# Fitting a nanobody to a helical surface of an HPt protein

How can one binder suit a surface where greasy side chains sit among charged and hydrogen-bonding groups? Covering hydrocarbon is generally favorable, but taking water from a polar group costs energy unless a new partner replaces it. A mostly helical site on the HPt domain-containing protein of Chitiniphilus eburneus poses this problem for a 115-residue nanobody.

Target sequence: MTRILRCMRVSGRSATNRAIIPQPVASSVTGDFLQRYSEPISKPNSDGAPMPPQPIDAQVIAQEVASVDAMLAQLHVQVGMDLRTELVMAFLPLLQETLRTLPPALEAGDADQVINLSHKLKGAALQLGAERLASGCREIELAGRQGLMGHAESSFGEVRQLSLGLLSGLRAH

Starting nanobody: QVQLVESGGGLVQAGGSLRLSCAASGFTFDILAMYWYRQAPGKEREWVAAIIIKSGRTEYADSVKGRFTISRDNAKNTVYLQMNSLKPEDTAVYYCYVYYGEQYWGQGTQVTVSA

Modelled complex:
């Protein structure tokens, strides 16, 4: 059984061999950044006080857009034609739907809807190389399945910022 | 767990037709796009066709455009490649492909077009 390098290239081996390239360890970005743009009225110290919400860095958002762009560019090389428009047009409505519908589901404590919406966005994010977004959706989905709606809500902050960044960055001129 | 299974290959004379199938299983969410590739003896694997699953939009390599049609049956989680007006140059192993966090290829199905 021949192993293929993980580089998103489609250099095949045998027909039955899935071209599994181990994901680089650093692909699990430190995407545990907390939500940005909360008022910074925080407890005075770290002596047992909750940490204030942390906005995610604009560089983290830019890196996520670049990860999707790199996946689309690799696909373009492999396919010999640009499928960016088609794939982005399939993806952006899902981002918008999730941004519209996940917050009310979280507020209502509707675990089934939280699981369904986060699972759906996770799948699309994985298919476009939006790895941080996929990781955040996984956290929300797992929290929903465990009935930990506070964790789901707190994990949504990063997902929201990444989603807004992808909506803007994948359409940008 | 994730499996792509191609079928429908065989031997056909030039000008003939075949229909390939790719059954997908083990996915727990909607797939955005599925692809057909082919690999002729001694050549690199090359893209043949793509379908955007939700919209049904299709794209084709220039070498097969007008002769091949990709389609889907979402209830069966299956895509098809209808191949008409086959040429000896179409002889290859045909693979279906999905990216889903990593690359997934089927085992392939042989298509042989005799002169």
């Amino acid at each position: 059984m021949t192993r293929i390098l993980r580089c998103m290239r489609v250099s095949g081996r045998s027909a039955t061999n899935r071209a599994i390239i181990p994901q680089p360890v650093a692909s699990s970005v430190t995407g545990d950044f907390l939500q940005r743009y909360s008022e910074p009225i925080s407890k005075p110290n770290s002596d047992g006080a909750p940490m204030p919400p942390q906005p995610i860095d604009a560089q983290v958002i830019a890196q996520e857009v670049a990860s999707v762009d790199a996946m689309l560019a690799q696909l373009h090389v492999q396919v010999g034609m640009d499928l960016r428009t088609e794939l982005v047009m399939a993806f952006l409505p899902l981002l918008q739907e999730t941004l519209r519908t996940l917050p009310p589901a979280l507020e209502a404590g509707d675990a089934d809807q939280v699981i369904n919406l986060s699972h759906k966005l996770k799948g699309a994010a994985l298919q476009l190389g939006a790895e941080r977004l996929a990781s955040g959706c996984r956290e929300i989905e797992l929290a929903g399945r465990q009935g930990l709606m506070g964790h789901a809500e707190s994990s949504f902050g990063e997902v929201r910022q990444l989603s807004l960044g992808l909506l803007s960055g994948l359409r940008a001129h | 767990q994730v499996q792509l299974v191609e079928s429908g290959g065989g031997l056909v004379q030039a000008g003939g037709s075949l229909r390939l199938s790719c059954a997908a299983s083990g996915f727990t969410f909607d797939i955005l796009a599925m692809y057909w590739y082919r690999q002729a003896p001694g050549k690199e694997r090359e893209w043949v066709a793509a379908i955007i699953i939700k919209s049904g939009r299709t794209e084709y390599a220039d070498s097969v455009k007008g002769r091949f049609t990709i389609s889907r049956d979402n209830a069966k989680n299956t895509v098809y490649l209808q191949m008409n007006s086959l040429k000896p140059e179409d002889t290859a192993v045909y693979y279906c492909y999905v990216y889903y966090g990593e690359q997934y290829w089927g085992q392939g199905t042989q298509v042989t077009v005799s002169a």

All structures and binding effects here come from computation rather than measurement. Numbering runs sequentially along each chain, not by an antibody scheme. Target residues are identified as such, and all others are the binder's.

At the start, CDR1 lies along the target helix bearing His119 and Gln127, while CDR2 meets target Met81, Leu83, Glu86 and Leu87. CDR3 covers target Met71 and Leu126, and framework Trp47 rests on target Val79 and Met81. Each step modifies the best design so far, called the reference, and is compared with it.

## Step 1: Lys54→Asn

Problem: For binding to the target, is Lys54→Asn in CDR2 an upgrade or a downgrade?

Solution: A predicted upgrade. Lysine has no steady partner, and asparagine only grazes target Ala90. The binder shifts, however, bringing Leu32 onto target Ala90 and Phe91. Asp30 trades its backbone hydrogen bond to target Gln127 for contact with target Lys120. The gain may come from this reseating. Asn54 joins the reference.

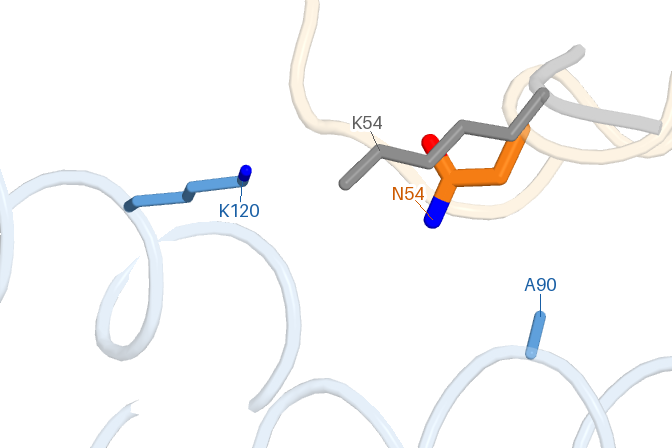
Lys54→Asn with target Ala90 and Lys120, showing the old side chain in gray, the new one in orange and target residues in blue. Here and below, any dashes link polar atoms that lie close in one sampled model; only those that persist from model to model count as bonds in the text.

## Step 2: Ile52→Arg and Tyr97→Leu

Problem: Choose one label for Ile52→Arg in CDR2 with Tyr97→Leu in CDR3: beneficial, detrimental, or neutral.

Solution: Detrimental, by a large predicted margin. Ile52 rests against target Glu86 and Leu87, whereas Tyr97 hardly reaches the target. The variant cannot be placed reliably, so its contacts are unknown. A long, charged arginine may fit poorly beside the target leucine, but either substitution could be responsible. Neither is kept.

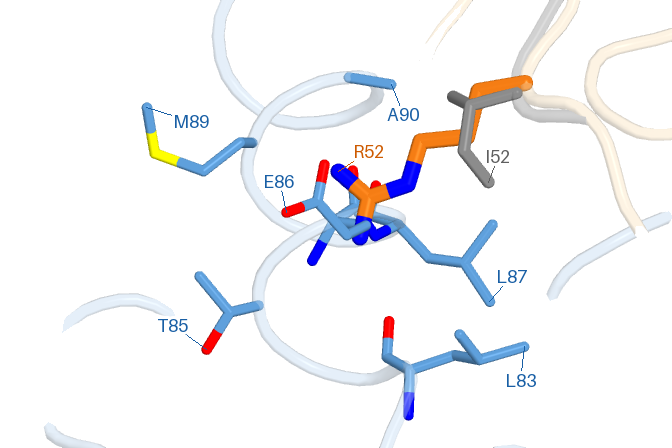
Ile52→Arg laid onto the earlier pose, with target Leu83, Glu86, Leu87 and Ala90.

## Step 3: Tyr100→Asp and Glu102→Asp

Problem: In your opinion, do Tyr100→Asp and Glu102→Asp in CDR3 push affinity up or down?

Solution: Down, in the prediction. Tyr100 covers target Gly123 and Leu126, while aspartate only skims target Leu126 and Gln127. Position 102 makes marginal contact in either form. Losing the ring is a plausible cause, although the pair does not isolate it. The reference stands.

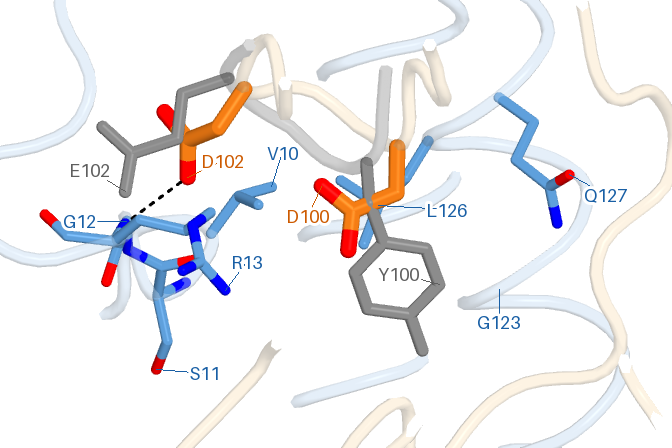
Tyr100→Asp and Glu102→Asp with target Ser11, Gly123, Leu126 and Gln127.

## Step 4: Thr28→Ser and Arg57→Tyr

Problem: How would Thr28→Ser in CDR1 with Arg57→Tyr in CDR2 change the interaction?

Solution: They are predicted to strengthen it greatly. Thr28 touches and hydrogen-bonds to target His119, and serine bonds to it through the backbone. Tyr57 lies against target Glu86, giving up arginine's salt bridge. As the binder moves, Asn54 gains a hydrogen bond to the backbone of target Ala90, and Glu59 no longer sits near the like charge of target Glu86. Both effects may help, but neither substitution can take sole credit. Both are carried forward.

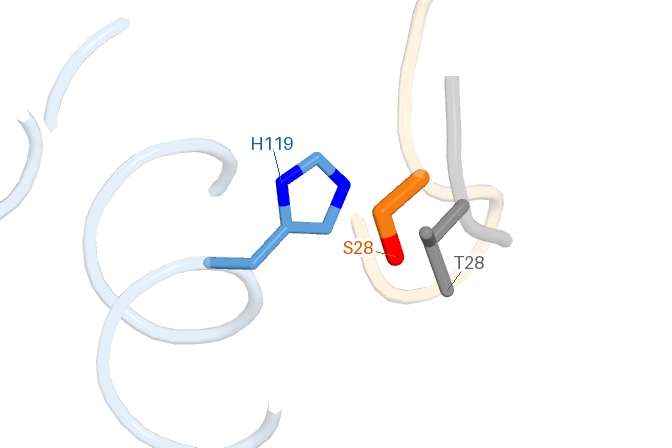
Thr28→Ser with target His119.

## Step 5: Tyr99→Asp

Problem: True or false: Tyr99→Asp in CDR3 would cost the nanobody some binding.

Solution: True, predicted binding is lost. Tyrosine spans target Met71, Leu126 and Gln127, and aspartate retains only the methionine contact. A short, charged group probably makes a poor cover for this largely nonpolar patch. Tyr99 stays.

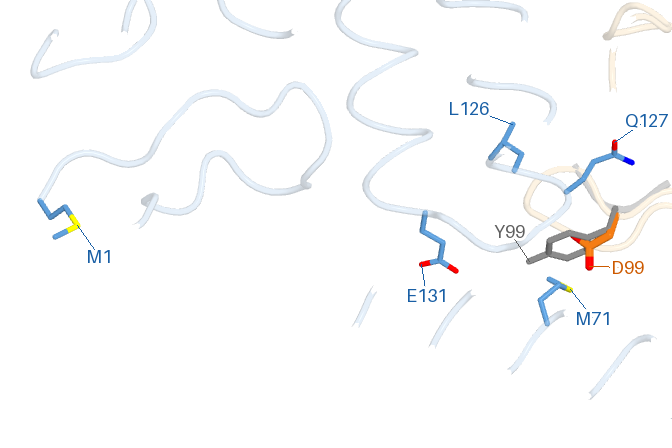
Tyr99→Asp with target Met71, Leu126, Gln127 and Glu131.

## Step 6: Ala33→Leu

Problem: With Ala33→Leu in CDR1, does the binder still hold onto the target as well as before?

Solution: No, it is expected to hold on less well. Leucine keeps the backbone hydrogen bond to target Gln127 and adds contact with target Leu87. However, Asp30, Ile31 and Leu32 lose their respective contacts with target Lys120, Gln127 and Phe91. The extra bulk seems to displace the neighboring loop, and alanine is retained.

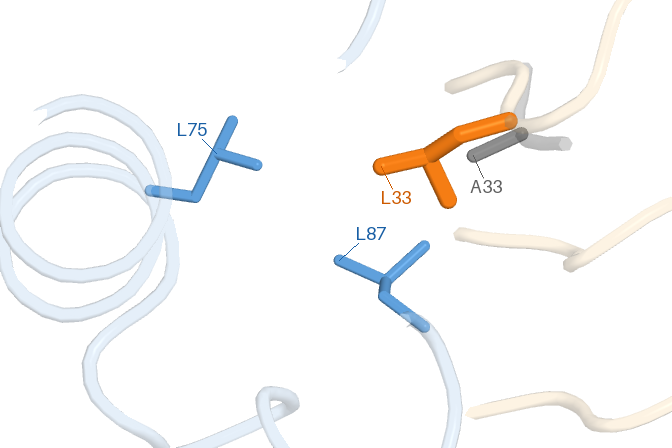
Ala33→Leu with target Leu75 and Leu87, the old binder laid onto the new pose.

## Step 7: Ile31→Val

Problem: Is the Ile31→Val variant in CDR1 an upgrade or a downgrade?

Solution: Neither; it is computed to be a sideways move. Isoleucine leans on target Gln127, while valine, one carbon smaller, meets target Leu94 and Ala124. Glu59 and Val98 lose contacts as the pose adjusts, so gains and losses may cancel. The reference keeps Ile31.

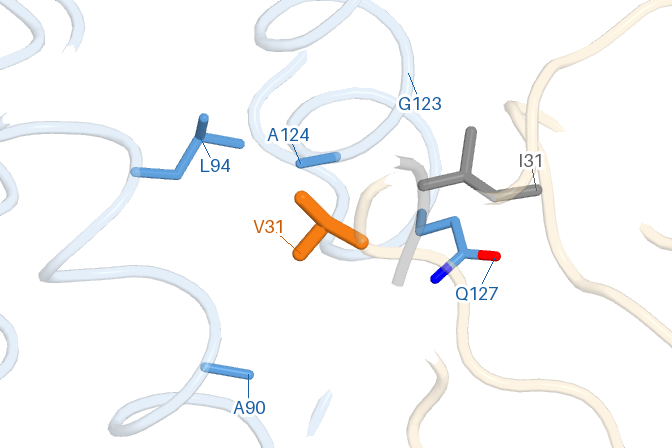
Ile31→Val with target Leu94, Ala124 and Gln127.

## Step 8: Tyr57→Val

Problem: Is Tyr57→Val in CDR2 best labelled beneficial, detrimental, or neutral?

Solution: Detrimental, as modelled. Valine still touches target Glu86, but Glu59 again approaches that negative charge, and Leu32 leaves target Ala90 and Phe91. The broader tyrosine may support a pose that keeps the two acids apart. Tyr57 remains.

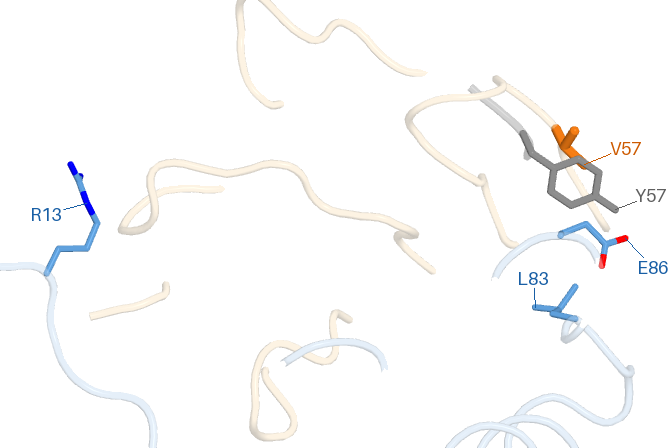
Tyr57→Val with target Arg13, Leu83 and Glu86.

## Step 9: Asp30→Gly

Problem: Would you expect Asp30→Gly in CDR1 to push affinity up or down?

Solution: Neither direction, the prediction suggests. Removing the side chain ends its contact with target Lys120, but glycine forms a backbone-to-backbone hydrogen bond with target Ala124. That bond may offset the loss. The reference is unchanged.

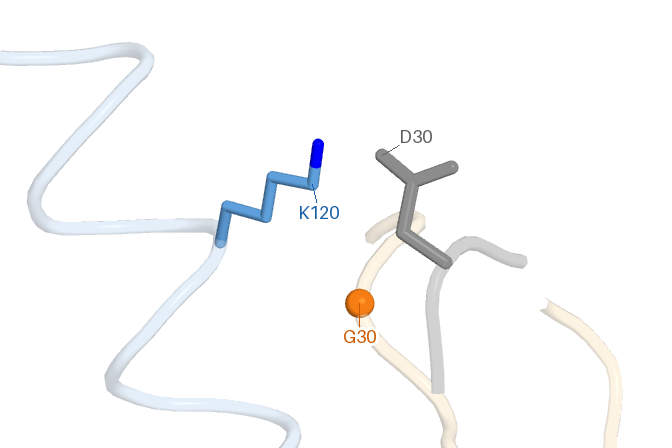
Asp30→Gly with target Lys120, the old binder superimposed on the new pose.

## Step 10: Ala33→Arg

Problem: How would Ala33→Arg in CDR1 change the interaction with the target?

Solution: It is predicted to weaken it greatly. Arginine preserves the backbone hydrogen bond to target Gln127, adds a bond to that residue's backbone and reaches target Leu87. Glu59 and Val98 lose contacts, but they do so in the neutral step 7 too, so the contacts do not explain the large drop. Confining a bulky charge near a leucine may be the cost. Ala33 stays.

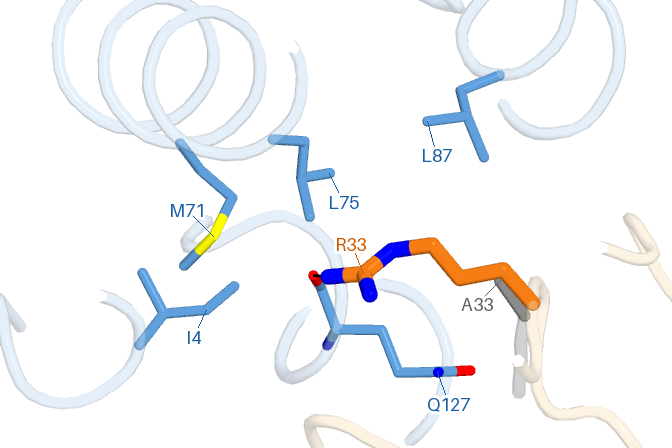
Ala33→Arg with target Met71, Leu75, Leu87 and Gln127.

## Step 11: Gly101→Asn

Problem: True or false: Gly101→Asn in CDR3 would cost the binder some of its grip.

Solution: True, computed binding falls. Glycine only brushes target Leu126, whereas asparagine settles against it and forms a hydrogen bond between their backbones. Elsewhere, Ser28 loses its bond to target His119, and Glu59 and Val98 lose contacts. The local gain may come at the expense of the wider fit. Glycine is retained.

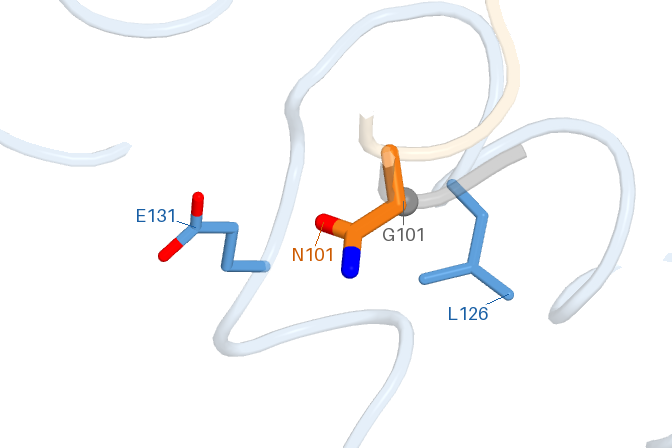
Gly101→Asn with target Leu126 and Glu131.

## Step 12: Leu32→Phe and Ala33→Leu

Problem: Does a variant with Leu32→Phe and Ala33→Leu in CDR1 hold on as well as the reference?

Solution: No, its predicted hold is weaker. Phe32 keeps leucine's contacts with target Ala90, Phe91, Ala124 and Leu128, adding target Leu94 and a backbone hydrogen bond to target Gln127. Leu33 reaches target Leu87, but Ile31 and Val98 leave target Gln127. Since Ala33→Leu is unfavorable alone, it could account for the result. The pair is dropped.

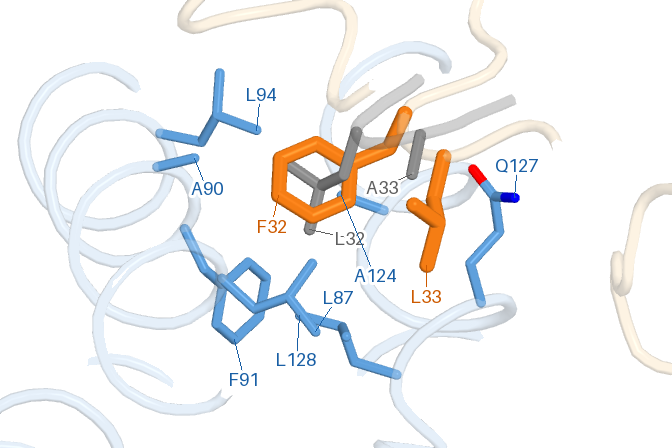
Leu32→Phe and Ala33→Leu with target Leu87, Phe91, Leu94, Gln127 and Leu128.

## Step 13: Tyr99→Phe

Problem: For binding, is Tyr99→Phe in CDR3 an upgrade or a downgrade?

Solution: Neither; predicted binding is about the same. Phenylalanine keeps target Met71 and Gln127 but loses target Leu126, while Tyr35 gains target Val79. Set beside the aspartate result, this suggests that the ring matters more than its hydroxyl. The reference keeps tyrosine.

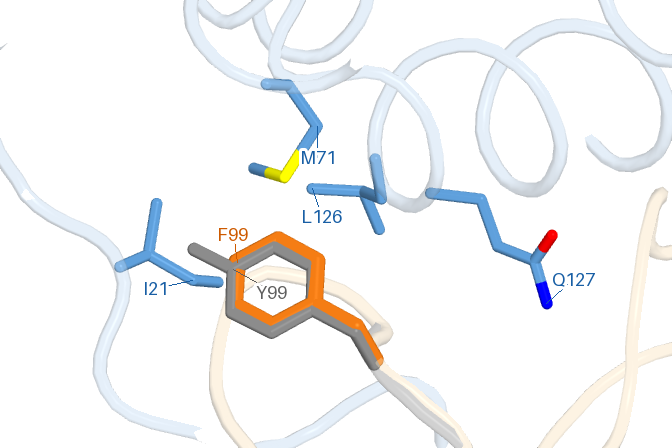
Tyr99→Phe with target Met71, Leu126 and Gln127, the old binder laid onto the new pose.

## Step 14: Ala50→Ile

Problem: Choose one label for Ala50→Ile in CDR2: beneficial, detrimental, or neutral.

Solution: Beneficial, by prediction. Alanine scarcely reaches target Leu83, while the larger isoleucine sits against it. Glu59 gives up its own contact with that leucine, and Val98 leaves target Gln127. A hydrocarbon probably suits the target leucine better than an acidic neighbor does. Ile50 joins the reference.

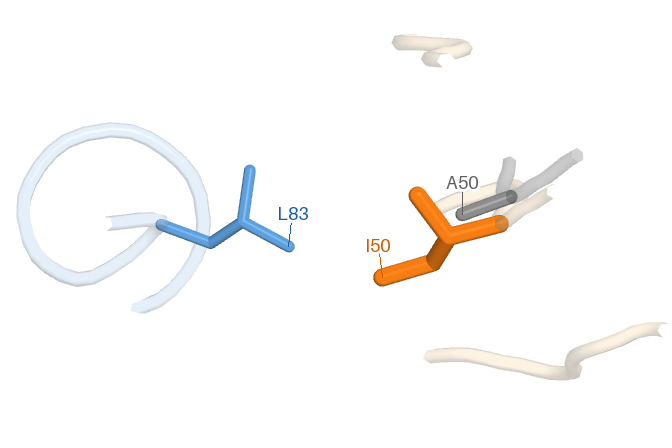
Ala50→Ile with target Leu83.

## Step 15: Tyr99→Asp

Problem: With Ile50 now in place, do you think Tyr99→Asp pushes affinity up or down?

Solution: Down, according to the model. Tyrosine's close contacts with target Met71, Leu126 and Gln127 all become glancing ones. The same outcome in two backgrounds supports the inference that this patch prefers a ring to a small acid. Tyr99 stays.

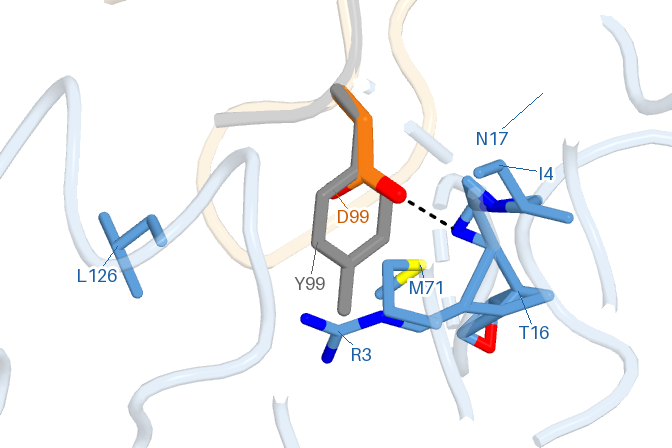
Tyr99→Asp with target Met71 and Leu126, the old binder placed on the new pose.

## Step 16: Tyr57→Arg and Tyr100→Asp

Problem: How would Tyr57→Arg in CDR2 with Tyr100→Asp in CDR3 change the interaction?

Solution: They are expected to weaken it sharply. Arg57 restores the salt bridge to target Glu86 in place of tyrosine's packing. Asp100 loses the ring's coverage of target Gly123 and Leu126, and CDR1 contacts rearrange. The salt bridge is evidently not enough to rescue the pair, though each substitution's share is unknown. Both tyrosines remain.

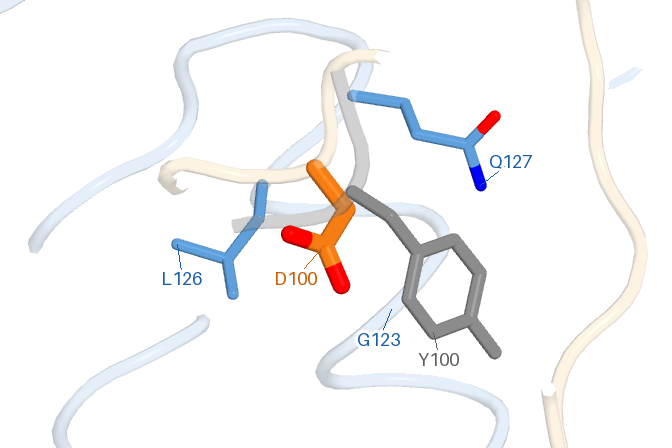
Tyr100→Asp with target Gly123, Leu126 and Gln127, the old binder laid onto the new pose.

## Step 17: Leu32→Phe and Tyr100→Phe

Problem: True or false: Leu32→Phe in CDR1 with Tyr100→Phe in CDR3 would cost some binding.

Solution: False; predicted binding is retained at about the same level. Phe32 leaves target Leu87 but gains target Phe91, Leu94 and Ala124. Phe100 still covers target Gly123 and Leu126, suggesting that the hydroxyl is dispensable. Phe29 gains contacts while Ser28, Ile31 and Tyr99 lose some. Neither substitution is adopted.

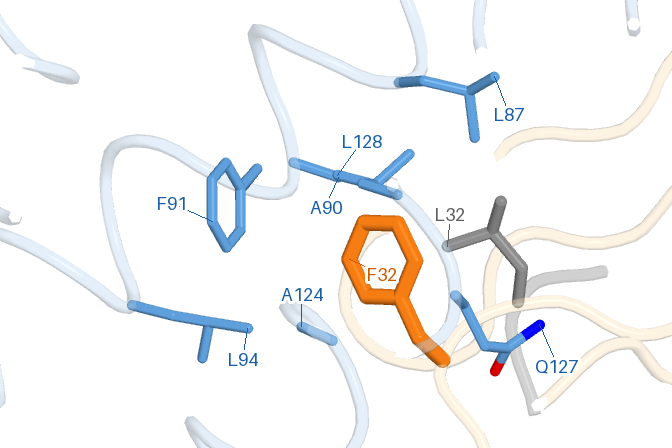
Leu32→Phe with target Leu87, Phe91, Leu94 and Ala124.

## Step 18: Leu32→Phe

Problem: With Leu32→Phe alone, does the binder still hold on as well as before?

Solution: Yes, about as well, in the prediction. The ring again exchanges target Leu87 for target Phe91, Leu94 and Ala124. Meanwhile, Ser28 loses packing against target His119, and Ile31 against target Gln127. This hydrophobic patch seems to accept the larger residue without rewarding it. Leu32 stays.

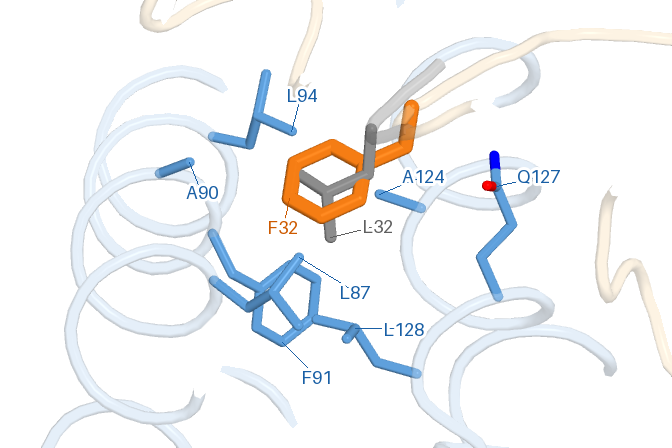
Leu32→Phe with target Ala90, Phe91, Leu94, Gln127 and Leu128.

## The resulting design

The best design is the reference from step 14, carrying Thr28→Ser, Ala50→Ile, Lys54→Asn and Arg57→Tyr. It is predicted to bind far better than the start, and its interface is modelled with confidence.

Final sequence: QVQLVESGGGLVQAGGSLRLSCAASGFSFDILAMYWYRQAPGKEREWVAIIIINSGYTEYADSVKGRFTISRDNAKNTVYLQMNSLKPEDTAVYYCYVYYGEQYWGQGTQVTVSA

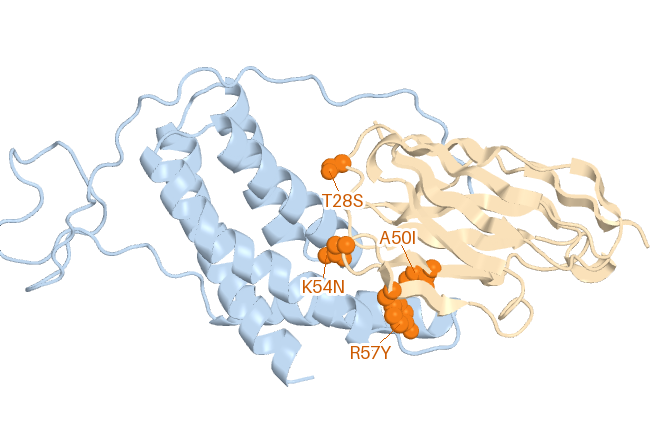
The whole final complex, with the target in pale blue, the binder in pale orange and side chains that differ from the start as orange spheres.

## What this target wants from a binder

The predictions favor hydrophobic coverage sized to each patch. That means isoleucine at position 50 against target Leu83, leucine or phenylalanine at 32 near target Ala90 and Leu128, and aromatic rings at 99 and 100 over target Met71, Gly123 and Leu126. Tyr35, Trp47 and Ile52 also supply packing, though none is varied alone.

Around target Glu86 and Ala90, the favored design has Tyr57 and Asn54. Tyrosine outperforms valine directly, but its advantage over arginine appears only in paired substitutions. Ser28 and Ala33 provide backbone hydrogen bonds to target His119 and Gln127, and position 33 does best kept small. Positions 30 and 31 tolerate glycine and valine, respectively.

The predictions argue against bulk or charge at 33, aspartate at 99 and asparagine at 101. Aspartate at 100 and arginine at 52 are also suspect, on evidence from pairs only. An added hydrogen bond or contact is not enough by itself, so each should be weighed against what the rest of the interface gives up.